# Side-chain changes in a minibinder against a DUF1818 domain-containing protein

The target is a DUF1818 domain-containing protein.

Target sequence: MGERFTKEGNGWRLSWDATAPKYCGLLAGSNWAIELTKAEFRAFRRLAMEIRETMQAIACELMDDERITCEAEADYLWIEAEGFPEAYGIRFILKSGRQCEGEWDVEATQQMLQAIFHLTVF

Starting binder sequence: MSLPERARALRRALRRMFGREARVDRIVRRLAAMLRRNPGAEFRLRHDGESVVIRGYEDGTADLEAN

Co-folded model of the target and the binder:
């Protein structure tokens, strides 16, 4: 009965398996997949939440044609959101020795963020 | 640079980035609220050729002007 789930859509997939010995999380795009430790997955989710909150905070103050980039960094990773506050893509780089990177287009980003913020606490 | 000097410099950068004072005021308020919920957050905004780093501190203050 452990916490194990997968959520996916066009161009994205998230999975979590609490029983995994090391890499409990997975982030995936169309042509890439990156396994994450529990700490790395939690850091990604936290930074993604902070970026989404920042974009939401300024969204009503930007014109429809005003692009913005928001980037954040933590011990394990660097994340950049680029586009419009309500329609942006995300790119990230995992810094924890494995030096992996991934990216999602606008539509995948929107769906992925909705899914990751509804995940059960782990 | 002192906290008041950093706050004024940050606000000038936001004004260059977003223009009108009223818009900057609203953005500052919204970002300050977000930073209070996320102590220690640090991020860079880029827009229209301008760039600014925004930081929240552990005591609930930020590099944005907050009164």
């Amino acid at each position: 009965m452990g916490e194990r789930f997968t959520k996916e859509g066009n161009g994205w997939r998230l999975s979590w398996d609490a029983t995994a010995p090391k890499y409990c999380g997975l982030l995936a795009g169309s042509n890439w997949a990156i396994e994450l430790t529990k700490a790395e997955f939690r850091a990604f989710r936290r930074l993604a939440m902070e970026i989404r909150e920042t974009m939401q905070a300024i969204a009503c103050e930007l014109m429809d044609d005003e692009r913005i980039t928001c980037e954040a960094e933590a011990d394990y990773l660097w994340i950049e959101a680029e586009g419009f506050p309500e329609a942006y893509g995300i790119r990230f780089i995992l810094k924890s020795g494995r030096q992996c990177e991934g990216e999602w287009d606008v539509e995948a980003t929107q769906q992925m963020l909705q899914a990751i913020f509804h995940l059960t606490v782990f | 640079m002192s906290l008041p000097e950093r706050a004024r410099a940050l606000r000038r950068a936001l004004r260059r980035m977003f223009g009108r004072e009223a818009r900057v005021d609203r953005i500052v308020r919204r970002l300050a609220a977000m930073l209070r919920r996320n102590p220690g957050a640090e991020f860079r905004l880029r827009h229209d050729g301008e760039s600014v780093v925004i930081r929240g501190y552990e005591d609930g203050t930020a590099d944005l002007e907050a009164n």

Every structure and every effect on binding described here is a computed prediction, not a measurement.

## The paired strand and the loop before it

The first candidate changes binder Arg44, in strand 1, which shares a backbone hydrogen bond with target Glu71 and rests against it. Swap in p.Arg44His and the predicted binding ends up weaker, so the starting design remains the incumbent, the best so far. Histidine keeps the backbone bond but loses the packing, which suggests that the side chain contributes too.

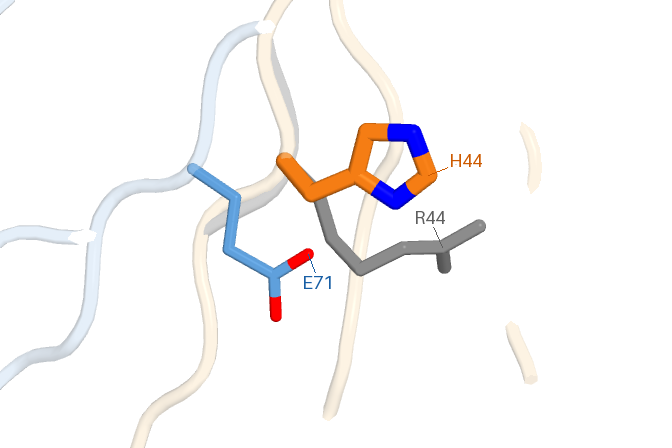
Binder change p.Arg44His beside target Glu71, with the old side chain gray, the new one orange and the target blue. Throughout, dashed lines are the polar contacts of just the one model drawn; the text counts only contacts that most of the models share.

Next door, binder Leu45 lies against target Cys70. The p.Leu45Lys variant is predicted to reduce affinity sharply and is dropped. No reliable bound arrangement emerges, probably because a charged group is costly to bury at a nonpolar contact.

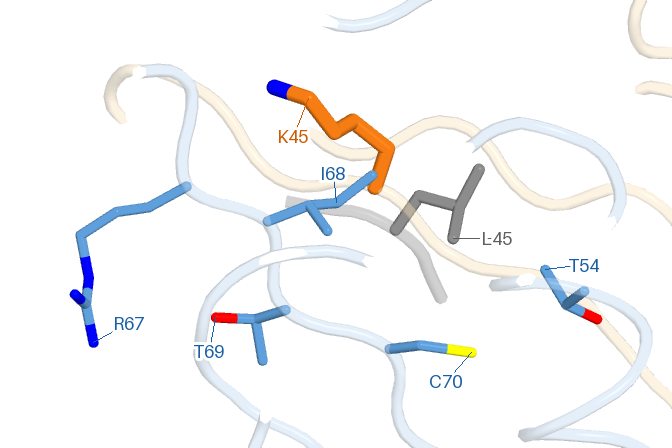
The p.Leu45Lys variant laid onto the earlier pose, near target Thr54, Ile68 and Cys70.

Now p.Asn38Glu is evaluated, at a binder loop residue that touches target Glu50 and hydrogen-bonds to Glu53. The result is a far looser binder in the prediction. The glutamate sits close to those same acidic residues, so repulsion is the likely cause.

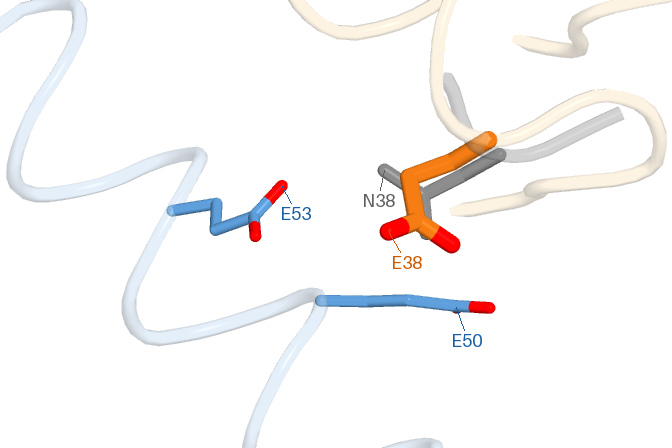
Binder change p.Asn38Glu with target Glu50 and Glu53.

The pair p.Leu31Gln and p.Phe43Ile replaces a helix 2 leucine touching target Ile58 and a strand phenylalanine touching target Thr54 and Cys70. Modelled binding deteriorates greatly. Binder Gln31 hydrogen-bonds to target Thr54, Ile43 meets target Ala72, and the pose shifts, separating binder Arg23 from its polar partners. Lost hydrophobic bulk may be responsible, though neither change is isolated.

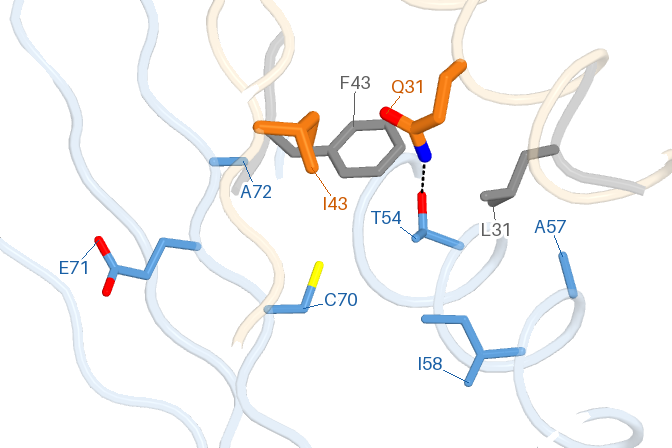
Binder changes p.Leu31Gln and p.Phe43Ile with target Thr54, Ile58, Cys70 and Ala72.

Binder Arg23, in a loop, bonds to the backbone of target Glu61 and forms a salt bridge with Glu66, while binder Met34, in helix 2, covers target Glu53 and Thr54. Swap in p.Arg23Gln with p.Met34Arg and the binder is predicted to end up weaker. Gln23 trades its salt bridge for a hydrogen bond. Arg34 pairs with target Glu53, but binder Arg37 and Asn38 lose that partner, so the new bridge may simply displace existing contacts.

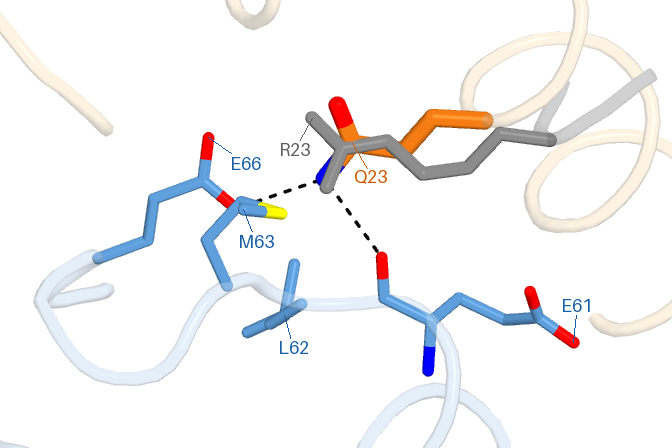
Binder change p.Arg23Gln with target Glu61, Leu62, Met63 and Glu66.

Back on the strand, binder His47 leans on target Glu66 and hydrogen-bonds to the backbone of target Arg67. The p.His47Glu variant greatly reduces computed affinity, leaving the start as incumbent. It cannot be placed reliably on the target, plausibly because it brings a negative charge up to Glu66.

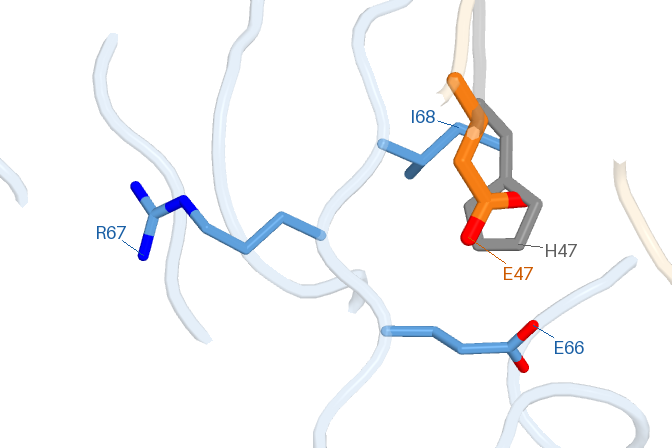
Binder change p.His47Glu with target Glu66, Arg67 and Ile68.

## Helix 2 and its flanking loops

The next candidate is p.Arg23Tyr, replacing the arginine that engages target Glu61 and Glu66. It is predicted to bind more tightly and becomes the incumbent. Tyr23 only grazes Glu61, but the pose shifts: binder Met34 and Arg37 reach target Glu50, and binder Asn38 bonds to target Arg46. The benefit may come from this repositioning, although binder Leu31 loses target Ile58 along the way.

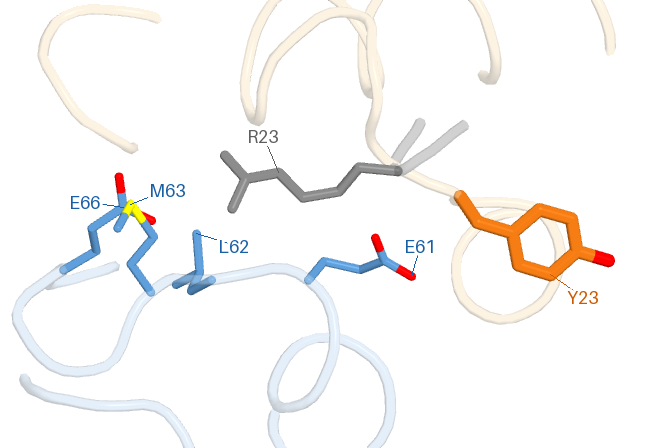
Binder change p.Arg23Tyr with target Glu61, Leu62, Met63 and Glu66.

At the same position, p.Tyr23His replaces the tyrosine and its glancing contact with target Glu61. Predicted binding improves, and His23 is carried forward. Its backbone now hydrogen-bonds to Glu61. The smaller ring may let the loop settle more comfortably, but a backbone contact does not by itself explain a preference for histidine.

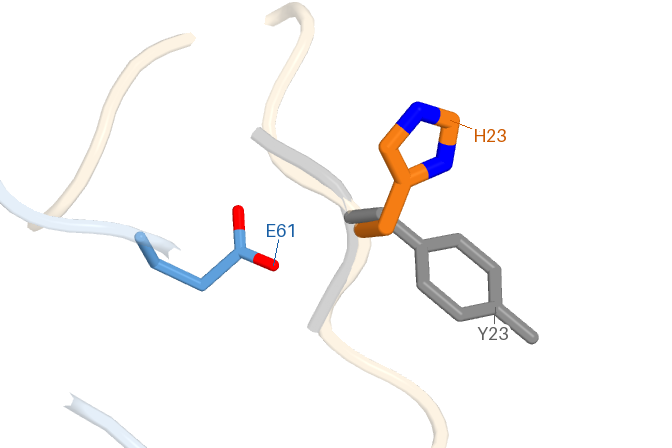
Binder change p.Tyr23His with target Glu61.

Binder Asn38 now bonds to target Arg46 and Glu50, and binder Arg44 still lies along target Glu71. Swap in p.Asn38Trp and p.Arg44Lys, and modelled binding ends up far weaker. The tryptophan spreads over target Arg46, Met49, Glu50 and Glu53 without the old hydrogen bonds, the lysine keeps only the backbone bond, and the pose moves. Broader coverage apparently does not repay what the pair gives up.

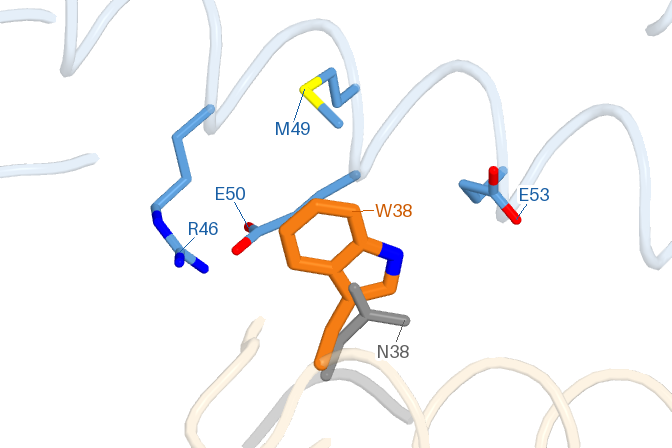
Binder change p.Asn38Trp, the old binder laid onto the new pose, with target Arg46, Met49, Glu50 and Glu53.

In helix 2, binder Arg26 touches target Ala57 and binder Arg37 forms a salt bridge with target Glu50. The variant combining p.Arg26Pro and p.Arg37Val is predicted to be affinity-neutral and is not kept. Both new residues scarcely reach the target, while binder Phe43 gains target Thr54 and Cys70. Either the arginines contribute little or packing elsewhere compensates.

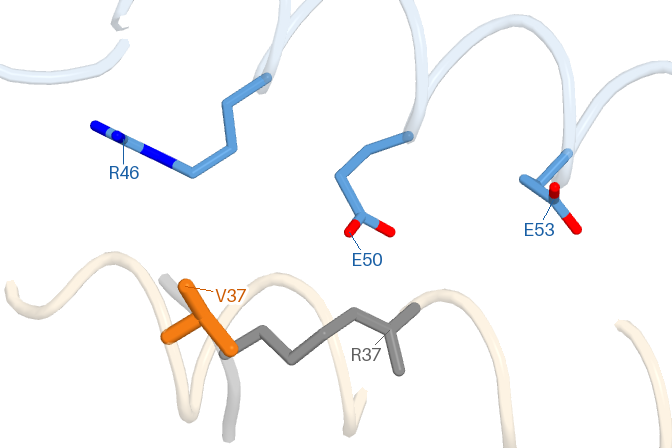
Binder change p.Arg37Val with target Arg46, Glu50 and Glu53.

## The aromatic contacts

Under evaluation next are p.Phe18Tyr and p.Phe43Val. Binder Phe18, in helix 1, nestles among target Ile58, Glu61, Leu62 and Ile68, and binder Phe43 touches target Leu47 and Ala72. The candidate is computed to be a far looser binder than the incumbent, with no dependable pose. A hydroxyl in a largely nonpolar patch and a gap left by valine are both possible causes.

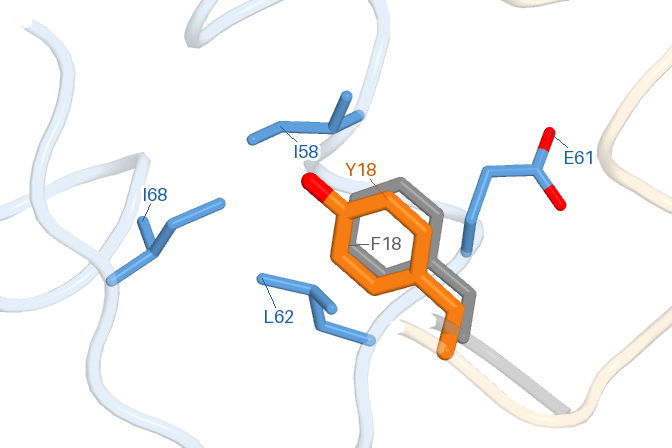
Binder change p.Phe18Tyr with target Ile58, Glu61, Leu62 and Ile68.

The same contacts are at stake when p.Phe18Tyr comes with p.Phe43Trp. Predicted binding deteriorates greatly, again without a trustworthy pose. The shared tyrosine is a natural suspect, but it is never tested alone, and position 43 may tolerate neither a smaller nor a larger side chain.

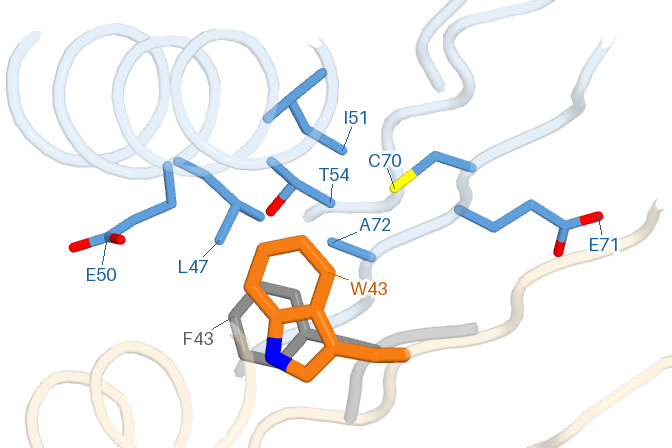
Binder change p.Phe43Trp with target Leu47, Glu50, Thr54, Cys70 and Ala72.

## Along the target's helix and strand edge

In helix 2, binder Arg30 forms a salt bridge with target Glu53 and touches Ala57, while binder Met34 rests on target Glu50. Swap in p.Arg30Gln and p.Met34Ala, and the binder ends up stronger in the prediction, so both join the incumbent. Gln30 hydrogen-bonds to target Thr54 and to both the backbone and side chain of Glu50, which Ala34 still touches. An amide can donate and accept hydrogen bonds, and alanine may leave it room, but the credit belongs to the pair.

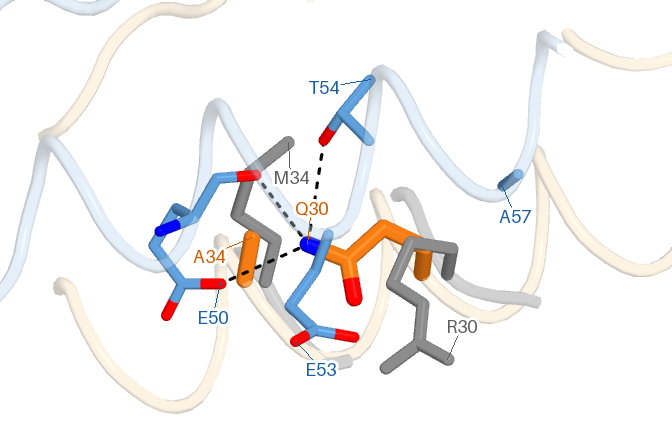
Binder changes p.Arg30Gln and p.Met34Ala with target Glu50, Glu53, Thr54 and Ala57.

Binder Arg44 continues to meet target Glu71 through backbone and side chain. The p.Arg44Tyr variant is modelled as affinity-neutral, and arginine stays. Tyrosine preserves both kinds of contact, although binder Arg46 loses its salt bridge to Glu71. Taken with the histidine result, this suggests that packing matters more than charge at position 44.

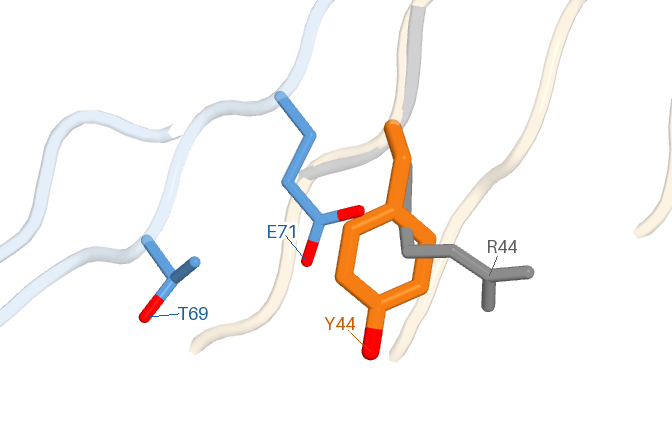
Binder change p.Arg44Tyr with target Thr69 and Glu71.

Next come p.His23Pro and p.Glu42Arg. Binder His23 bonds through its backbone to target Glu61, and binder Glu42, on the strand, pairs backbones with target Glu73 despite their like charges. The candidate is predicted to bind about as tightly as the incumbent, which stands. Arg42 adds a salt bridge to Glu73. Proline, which has no backbone NH, rests against Glu61 while binder Val24 supplies a backbone bond, perhaps making up the loss.

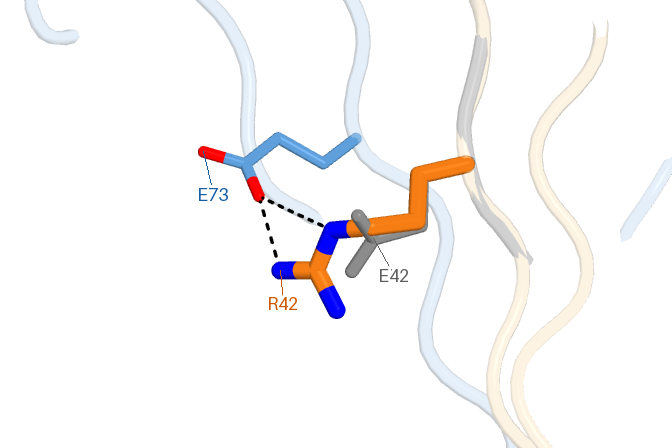
Binder change p.Glu42Arg with target Glu73.

The pair p.Gln30Arg and p.Asp59Ser replaces the glutamine bonded to target Glu50 and Thr54, along with a loop aspartate that has no lasting target contact. Computed binding deteriorates greatly. Arg30 returns to target Glu53 and Ala57 without the glutamine's hydrogen bonds. Their loss is the likelier cause, though an indirect effect of Ser59 cannot be excluded.

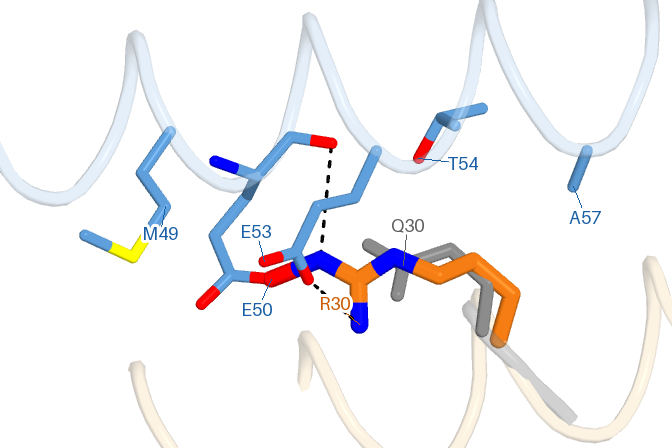
Binder change p.Gln30Arg with target Glu50, Glu53, Thr54 and Ala57.

Binder Leu45 now sits against target Ile58 as well as Cys70. Swap in p.Leu45Arg and expected binding ends up far weaker, with no credible placement on the target. As with lysine, this spot seems to reject a positive charge, however acidic the surrounding surface is.

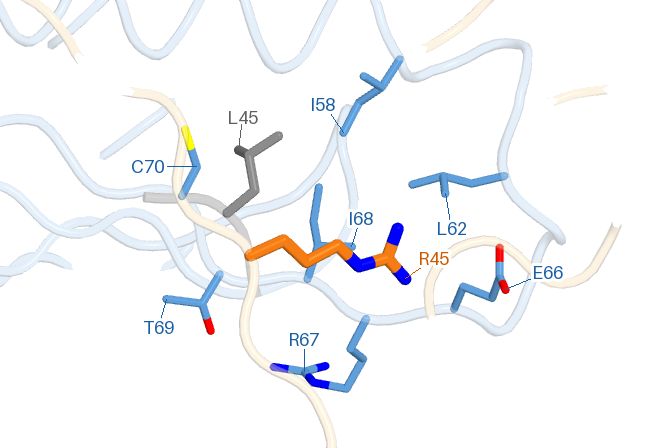
Binder change p.Leu45Arg with target Ile58, Leu62, Ile68 and Cys70.

On its own, p.Glu42Arg replaces the binder glutamate that pairs backbones with target Glu73. The change is predicted to be affinity-neutral and is not carried forward. The backbone bond persists and a salt bridge replaces the like-charge pairing. Water may screen these charges enough that their sign matters little.

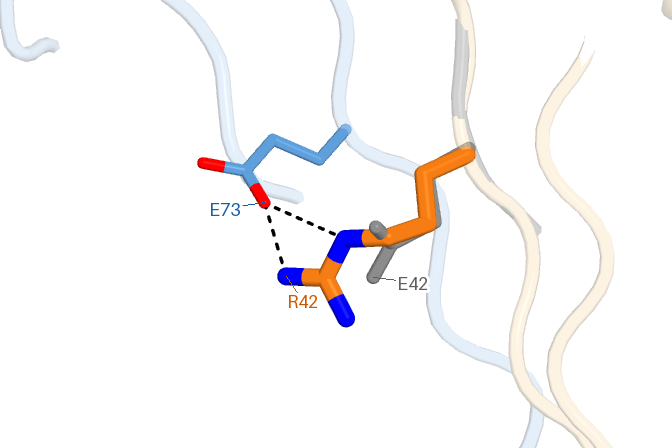
Binder change p.Glu42Arg beside target Glu73.

In helix 2, p.Ile27Leu is evaluated at a residue touching target Ala57 and Ile58. The modelled binder is about as tight as the incumbent, so isoleucine stays. Leucine reaches the same partners, as its similar size and chemistry would suggest. Binder His23 loses its bond to target Glu61, and binder Phe18 loses target Ile58 and Glu61, so those contacts appear replaceable.

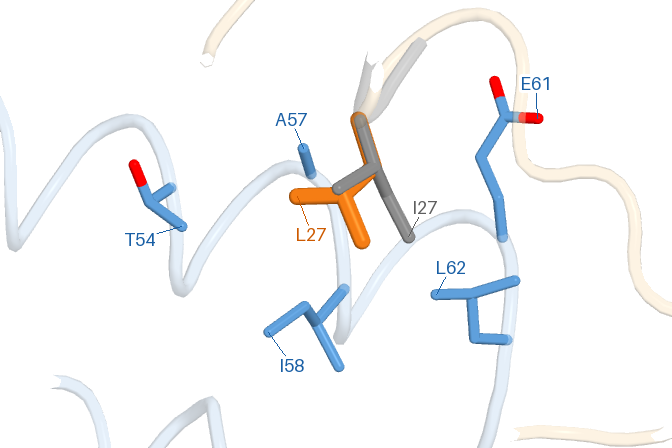
Binder change p.Ile27Leu with target Thr54, Ala57, Ile58 and Glu61.

## The whole interface

The best design carries p.Arg23His, reached by way of tyrosine, together with p.Arg30Gln and p.Met34Ala. It is predicted to bind far better than the start, and its interface is modelled with confidence.

Final binder sequence: MSLPERARALRRALRRMFGREAHVDRIVRQLAAALRRNPGAEFRLRHDGESVVIRGYEDGTADLEAN

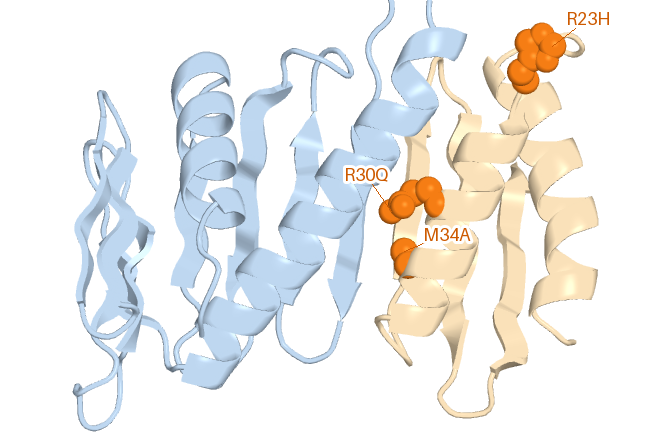
The final complex, with the target pale blue, the binder pale orange and the side chains that differ from the start as orange spheres.

The predictions favor a binder strand whose positions 42, 44 and 46 pair backbones with target Glu73, Glu71 and Thr69. Position 42 accepts either charge, while position 44 does best with a side chain that lies against Glu71, such as arginine or tyrosine. They also favor keeping the binder's hydrophobic residues: Leu45 against target Ile58 and Cys70, Phe18 against target Leu62 and Ile68, Phe43 against target Ala72, and isoleucine or leucine at 27. The evidence for the phenylalanines comes only from paired changes.

Along the target's acidic helix, the predictions favor neutral hydrogen-bonding residues on the binder: glutamine at 30 accompanied by alanine at 34, asparagine at 38, and histidine at 23, where proline also seems tolerated. They disfavor a positive charge at binder position 45 and glutamate at 38 or 47, next to the target's own glutamates. An added salt bridge is no guarantee of better predicted binding, even on this acidic surface.